# Substitutions in a minibinder against a Rothia SRPBCC domain-containing protein

The target is an SRPBCC domain-containing protein from Rothia.

Target sequence: MSSLFSHQIDETPAPETVAPPESRTGLWIESELSPAELWQAFTEYTHLWWSVDLRSSHEAHVEIGDELLIEETAEGELQPLAQVVHLVPLDVVAVQPLEGVLNGAFDGGLSFTFDEEDERSIVEISSDVIKPQDIEPDAELGVFEHDKDAAQQLLGSFARFIGTEVKEG

Starting binder sequence: SLLEKLKENKEIRIKFLKNLVEYLGKPEEIDQLISTFEALKRYFDSEEEREELRREFIEAIKEYLKNQ

Predicted structure:
Amino acid sequence: MSSLFSHQIDETPAPETVAPPESRTGLWIESELSPAELWQAFTEYTHLWWSVDLRSSHEAHVEIGDELLIEETAEGELQPLAQVVHLVPLDVVAVQPLEGVLNGAFDGGLSFTFDEEDERSIVEISSDVIKPQDIEPDAELGVFEHDKDAAQQLLGSFARFIGTEVKEG
Amino acid sequence: SLLEKLKENKEIRIKFLKNLVEYLGKPEEIDQLISTFEALKRYFDSEEEREELRREFIEAIKEYLKNQ
Repeated sequence: MSSLFSHQIDETPAPETVAPPESRTGLWIESELSPAELWQAFTEYTHLWWSVDLRSSHEAHVEIGDELLIEETAEGELQPLAQVVHLVPLDVVAVQPLEGVLNGAFDGGLSFTFDEEDERSIVEISSDVIKPQDIEPDAELGVFEHDKDAAQQLLGSFARFIGTEVKEG
Repeated sequence: SLLEKLKENKEIRIKFLKNLVEYLGKPEEIDQLISTFEALKRYFDSEEEREELRREFIEAIKEYLKNQ
């Protein structure tokens, strides 16, 4: 694997481009929306779904730009939340939170990867500090307990926006 | 867009820079402070705009250090 290779990596010569094993191990969602519709919802309507627990107030407005994740507070001040490390359309949004923001939830970085399997679109959240969580209890993977709660809440807010639910592997 | 507000409104931009420095003003955070500032600078197209942004950033740092 690894790794994302994930999975995929490459690698794999025979026509064994296998569907990922049932061990998709992070937090993920599945949707009938097209990849383009999910991407648009995620990146252009962020202010409608971004978790209220991860902004300064219910009235704050969060926006994903090409280089920065920025919040407008209820008072109209702009505040940085994260650097955007990767923004590859229909593929990945990866951010590095500033120290102390987002409730300190995402120690390393935070990635949303977009994929499509069997005519269903998939979005998975992971951390780049630790490998994505697998099933093993002793695996030290991508989301610690407090990071996992925040990740589940954040992806869950997006899931509710698009009419689906978060799954765990 | 929020990024256009930063580009067009000096008062909003100066406050943004002060908040950035306040979040990342500790010595162990300096690398992130610099890289975040460089990311912000990439939104500005002219060298004159980037120079002004740099001066605003330096003033935010000076103010932060003065208030420590």

All structures and outcomes here are computed predictions, and none has been checked by experiment.

## Step 1: Q32->V and T36->S

How does the starting design respond to Q32->V and T36->S, both in helix 3?

Result: It ranks far lower, so the start remains the running best. Binder Q32 originally hydrogen-bonds to the backbone of target P97 and E99, and binder T36 to target Q83. The variant cannot be placed reliably on the target. Valine's inability to make those side-chain bonds may contribute.

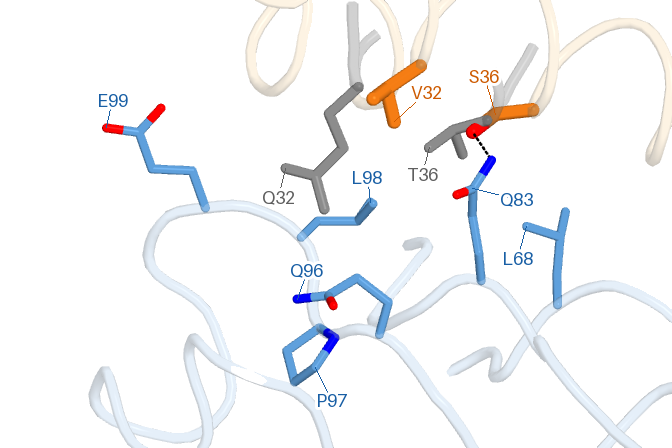
Q32->V and T36->S, with old side chains gray, new ones orange and target residues, including Q83, P97, L98 and E99, blue. Here and below, any dashes link polar atoms that lie close in one sampled model; the description keeps to bonds found in a majority of the models.

## Step 2: K5->R and L20->F

What follows from K5->R in helix 1 and L20->F in helix 2?

Result: Predicted affinity decreases sharply. In the running best, K5 forms a salt bridge with target E72, and L20 rests against target P80. Both replacements are bulkier and might crowd these sites, but the variant's position is too uncertain to tell.

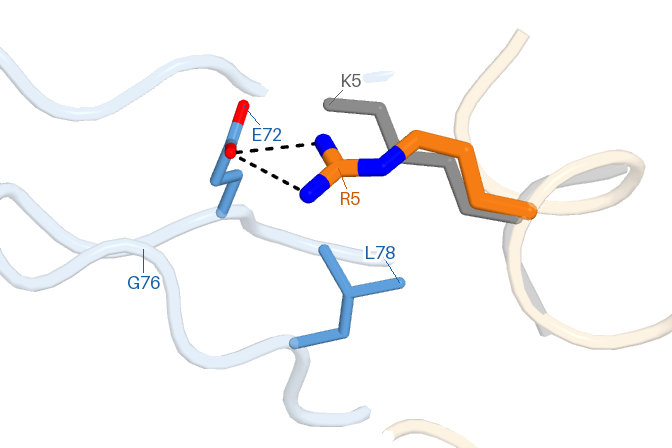
K5->R beside target E72, G76 and L78.

## Step 3: Y23->F and Q32->H

Where does the design rank with Y23->F in helix 2 and Q32->H in helix 3?

Result: It ranks higher and becomes the running best. Without its hydroxyl, binder residue 23 loses a hydrogen bond to target Q79, but the ring stays against P80 and V101 and adds L98. Binder H32 gives up glutamine's backbone bonds and lies against target Q96 and L98. Phenylalanine plausibly suits this nonpolar patch, though either substitution could supply the gain.

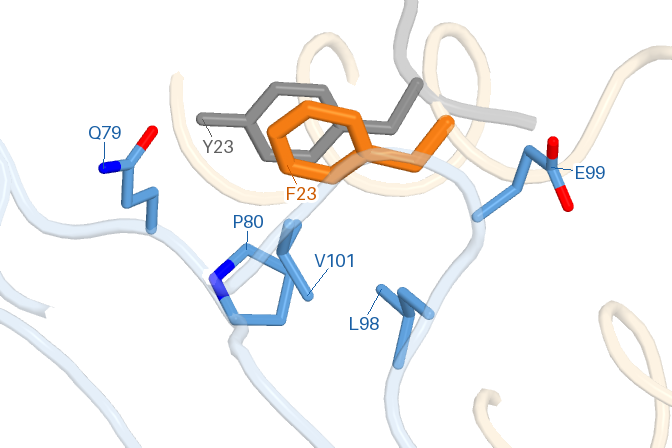
Y23->F among target Q79, P80, L98 and V101.

## Step 4: L2->Y and R42->K

What is the effect of L2->Y in helix 1 with R42->K in helix 3?

Result: The variant comes out behind in the prediction. Binder L2 nestles among target H61, E63, I70, E71, E72 and L78. Tyrosine adds hydrogen bonds to E72 and the H61 backbone but loses packing against H61 and E71. Binder K42 preserves the salt bridge to target E67, so a poorer fit at position 2 seems the likelier cause.

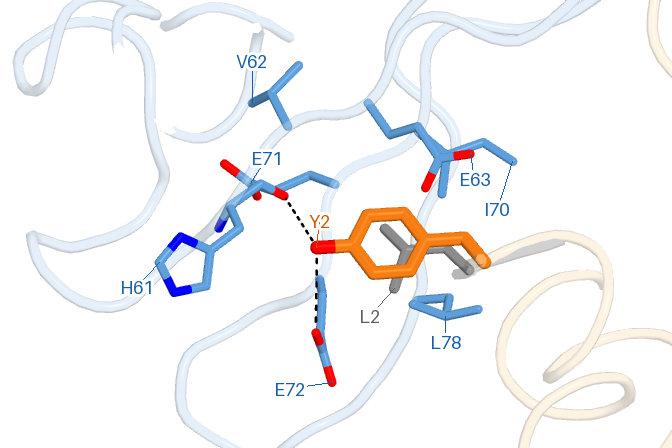
L2->Y among target H61, E63, I70, E71, E72 and L78.

## Step 5: S1->Y and L2->Y

How do S1->Y and L2->Y fare together at the binder's N-terminus?

Result: The design ranks far worse. Binder S1 only grazes target E63, whereas L2 is closely surrounded by the target. Adjacent tyrosines may be hard to accommodate here, although the prediction offers no dependable arrangement in which to check this.

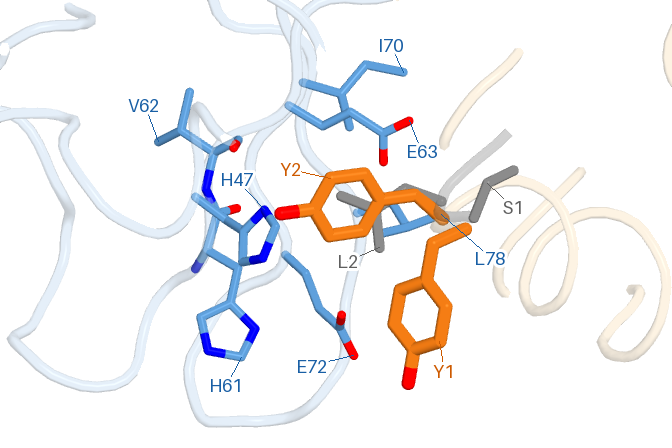
S1->Y and L2->Y near target H47, H61, E63, I70 and L78.

## Step 6: L2->F and I12->E

What happens when L2->F accompanies I12->E in helix 2?

Result: This is expected to be a much weaker binder, and its placement is unresolved. In the running best, both L2 and I12 touch target L78. A charge beside that leucine could be costly, as could a rigid ring at binder position 2.

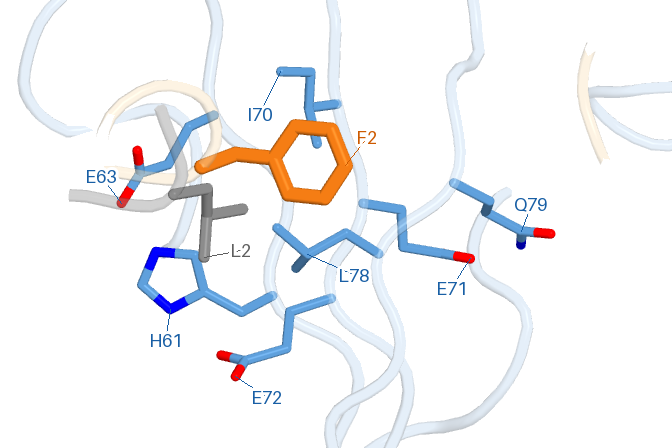
L2->F, overlaid on the earlier design's pose, with target H61, E63, I70, E72 and L78.

## Step 7: L2->F and N19->S

How does L2->F do when paired with N19->S in helix 2?

Result: The pair ranks far lower. Binder N19 lies against target Q79 beforehand, and no trustworthy contacts emerge for either new residue. Every variant so far with an aromatic at binder position 2 falls behind, suggesting that the site prefers leucine's shape.

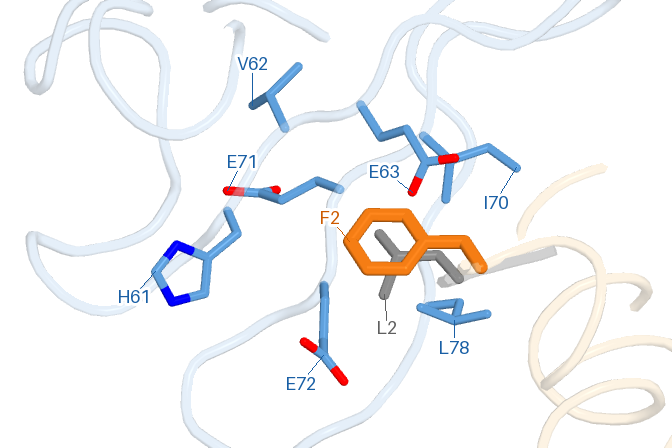
L2->F beside target H61, E63, I70, E72 and L78.

## Step 8: K5->R and E29->Q

What comes of combining K5->R with the loop substitution E29->Q?

Result: Predicted affinity decreases greatly. Binder R5 keeps the salt bridge to target E72, adds a hydrogen bond to the G76 backbone and touches L78. Binder Q29 replaces a like-charge approach to target E99 with a hydrogen bond. These contacts look favorable and do not explain the drop.

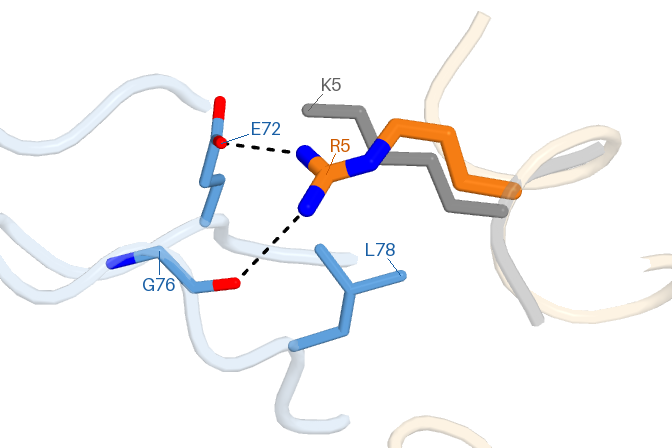
K5->R with target E72, G76 and L78.

## Step 9: L2->V and K5->R

How do L2->V and K5->R, both in helix 1, affect the ranking?

Result: The variant ranks far worse, leaving the step 3 design as the running best. Valine still reaches target E63, I70 and L78, but loses H61, E71, E72 and the backbone hydrogen bond to E63. Binder R5 again bonds to target E72 and G76. Valine may underfill its site, although K5->R, present in other large drops, is also suspect.

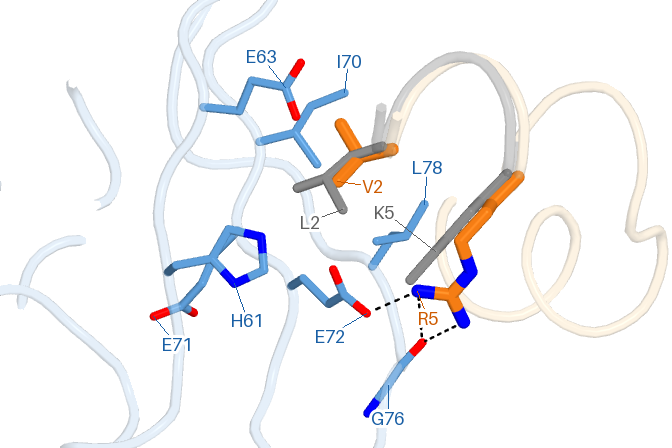
L2->V and K5->R with target H61, E63, I70, E72, G76 and L78.

## Step 10: R42->K and K62->E

What does the prediction make of R42->K together with K62->E in helix 4?

Result: The design comes out ahead, and both substitutions are carried into the running best. Binder K42 forms the same salt bridge to target E67 as arginine does, and binder position 62 has no consistent target contact before or after. The contacts leave the gain unexplained, and neither substitution can be credited alone.

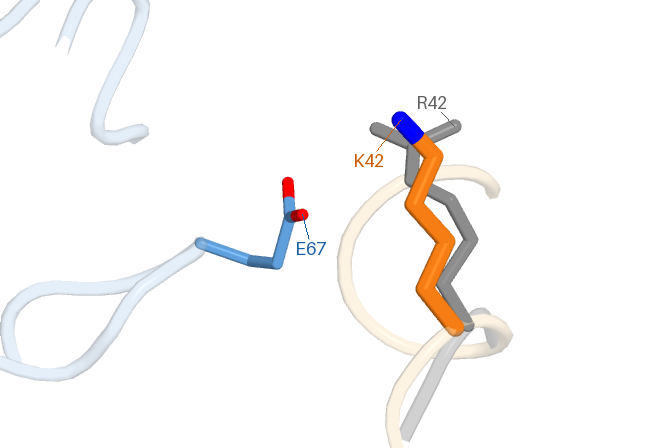
R42->K next to target E67.

## Step 11: L3->I and H32->Q

Where do L3->I in helix 1 and the reversion H32->Q leave the design?

Result: Its rank is essentially unchanged, and the running best stays. Binder I3 gains contact with target I70. Binder Q32 trades histidine's contact with target Q96 for packing against L98 and hydrogen bonds to the P97 and E99 backbone. Position 32 appears to accept either residue, unless the two substitutions offset each other.

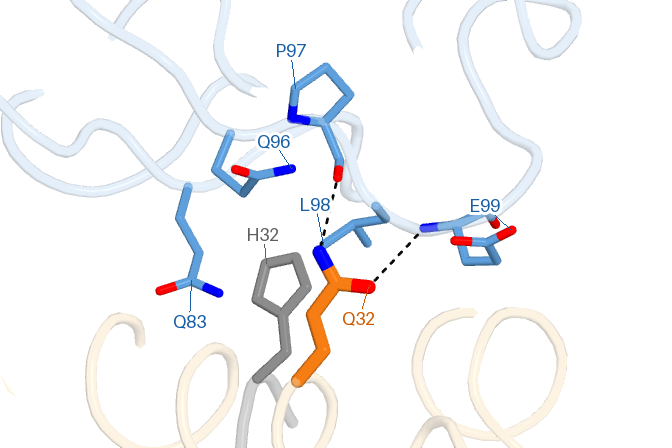
H32->Q near target Q96, P97, L98 and E99.

## Step 12: L2->A and F23->Q

How does the binder respond to L2->A combined with F23->Q?

Result: It ranks far lower. Alanine keeps the backbone hydrogen bond to target E63, but its packing shrinks to I70 and L78. Binder Q23 touches only target V101, where the ring also covers Q79, P80 and L98. Losing nonpolar contact at both sites probably accounts for the decline.

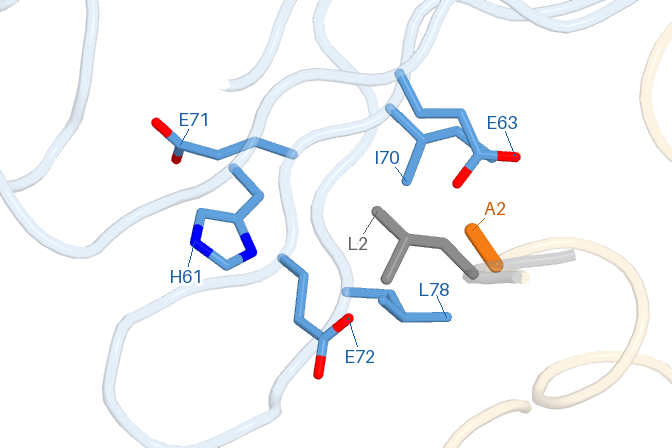
L2->A among target H61, E63, I70, E71, E72 and L78.

## Step 13: L2->A and H32->Q

What if L2->A comes with H32->Q instead?

Result: The design is expected to be a weaker binder than the running best. Binder A2 again loses packing against target H61, E63, E71 and E72, while Q32 regains its bonds to the target backbone. Since H32->Q is tolerated in step 11, alanine is the likelier liability. The milder drop than in step 12 suggests that keeping F23 matters.

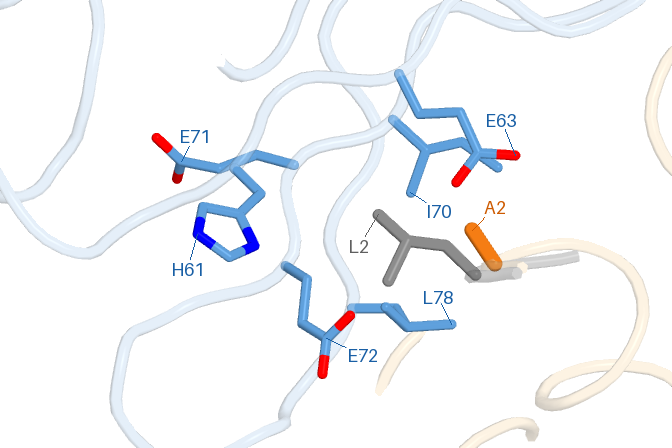
L2->A beside target H61, E63, I70, E72 and L78.

## Step 14: N19->S and H32->F

What is the outcome of N19->S with H32->F?

Result: The variant comes out far behind in the prediction. Binder N19 hydrogen-bonds to the backbone of target L78 and touches Q79, whereas the shorter serine meets only P80. Binder F32 extends its position's contact from target Q96 to Q83 and L98. The lost bond or a nonpolar ring between glutamines could be responsible.

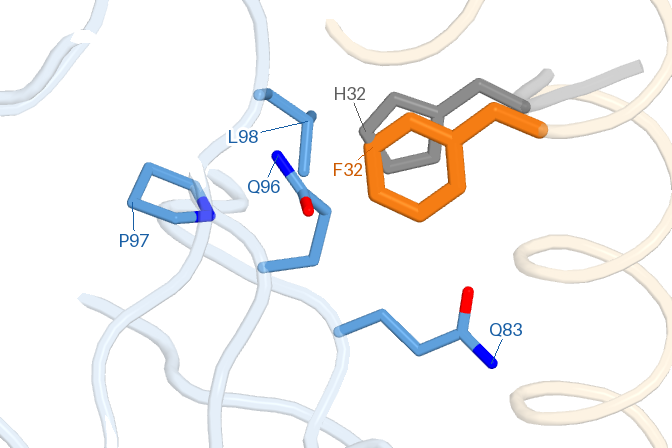
H32->F with target Q83, Q96, P97 and L98.

## Step 15: L3->I and F23->Q

How does a design carrying L3->I and F23->Q compare with the running best?

Result: It ranks worse. Binder I3 again reaches target I70. Binder Q23 retains target L98 and hydrogen-bonds to the E99 backbone but leaves Q79, P80 and V101, and binder N19 loses its contacts too. As L3->I is tolerated in step 11, the missing ring is the probable cause.

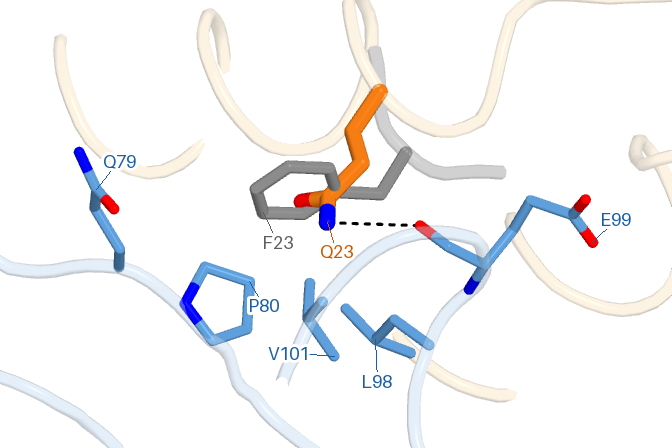
F23->Q among target Q79, P80, L98, E99 and V101.

## Step 16: F16->W and Y43->R

What do F16->W in helix 2 and Y43->R in helix 3 bring?

Result: Predicted affinity decreases steeply, and the complex has no reliable arrangement. Binder F16 normally sits against target L68, I70, L78, Q79 and P80, while binder Y43 hydrogen-bonds to the backbone of target D66, E67 and L68. Tryptophan may be too large, and arginine may not reproduce tyrosine's fit despite the nearby acids.

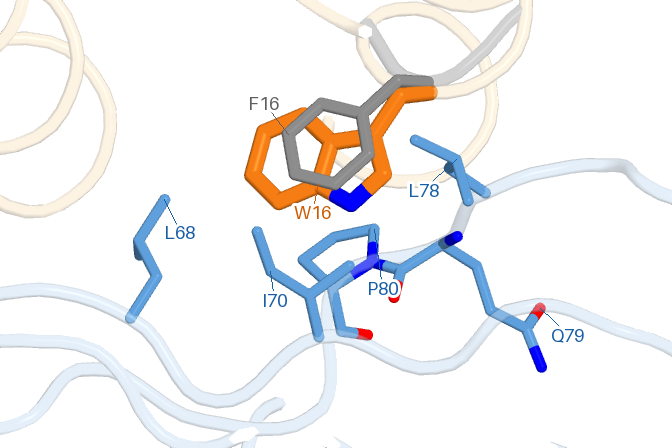
F16->W, overlaid on the earlier design's pose, with target L68, I70, L78, Q79 and P80.

## Step 17: L2->I and K42->L

Where does the pairing of L2->I and K42->L rank?

Result: It ranks much lower. Isoleucine keeps most of leucine's contacts but loses target H61 and E71. Binder L42 cannot form a salt bridge and scarcely reaches target E67, and binder N19 loses its bond to target L78. Both the altered branching and the missing charge may count.

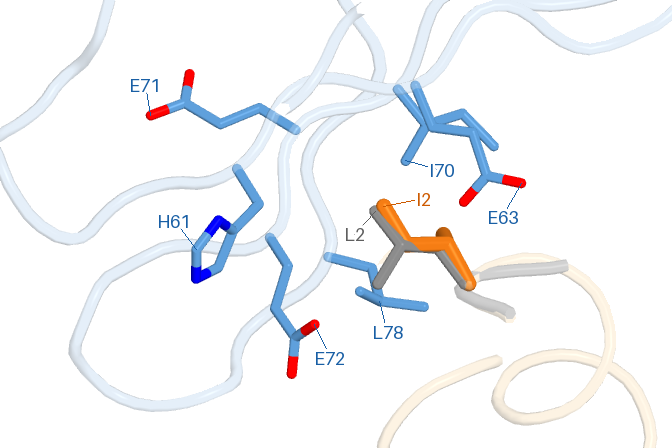
L2->I among target H61, E63, I70, E71, E72 and L78.

## Step 18: E29->L and T36->I

How does the design fare with E29->L in the loop and T36->I in helix 3?

Result: It is expected to be a far weaker binder, so the running best stands. Binder E29 sits near the like-charged target E99, and binder T36 just brushes target L68 and Q83. Nonpolar replacements might suit these partly polar surroundings poorly, but without a credible placement the cause remains open.

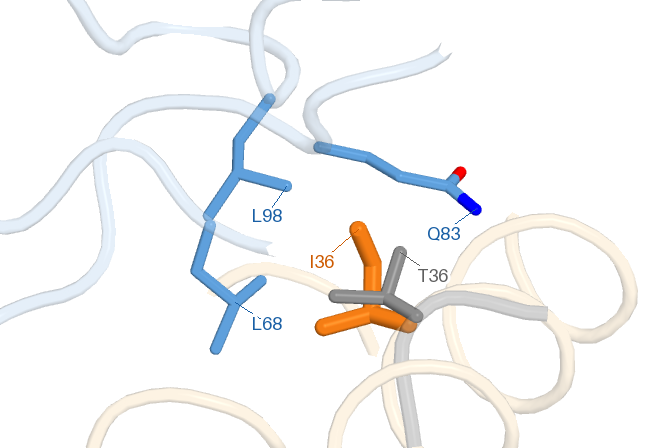
T36->I near target L68, Q83 and L98.

## The overall best design

The design from step 10 is the overall best and ranks far higher than the start. It carries Y23->F, Q32->H, R42->K and K62->E, and its interface is predicted with confidence.

Final binder sequence: SLLEKLKENKEIRIKFLKNLVEFLGKPEEIDHLISTFEALKKYFDSEEEREELRREFIEAIEEYLKNQ

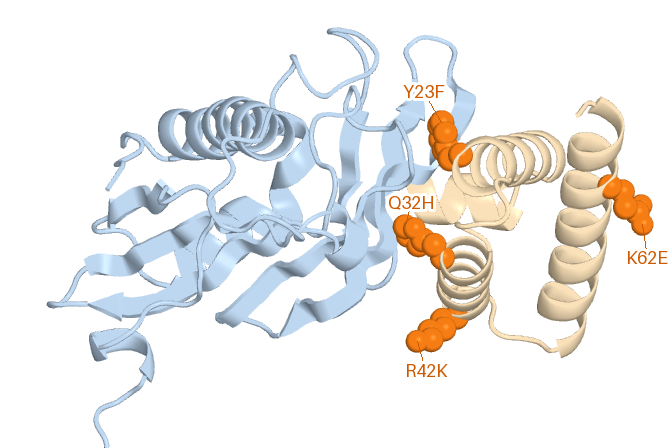
The whole final complex, with the target pale blue, the binder pale orange and side chains that differ from the start as orange spheres.

## What this target wants from a binder

The predictions favor closely fitted nonpolar side chains against the target's strands. Binder L2 and F16 cover the area around target I70 and L78, supported by binder L6 and I12. Every variant with a smaller, aromatic or differently branched residue at position 2 ranks lower, though each carries another substitution. At binder position 23, the favored designs place phenylalanine against target P80, L98 and V101, and those with glutamine fall behind.

Around this core, the best design keeps positive charges at binder positions 5 and 42, facing target E72 and E67. Binder N19 and Y43 hydrogen-bond to the target backbone, and binder S35 to target Q83. Histidine and glutamine both appear acceptable at binder position 32.

With the caution that the substitutions come in pairs, the predictions discourage arginine at binder position 5, a charge at 12, extra bulk at 16 or 20, and nonpolar replacements at 29, 32, 36 or 42. They favor preserving the fit of the core over adding hydrogen bonds, which several lower-ranked variants gain.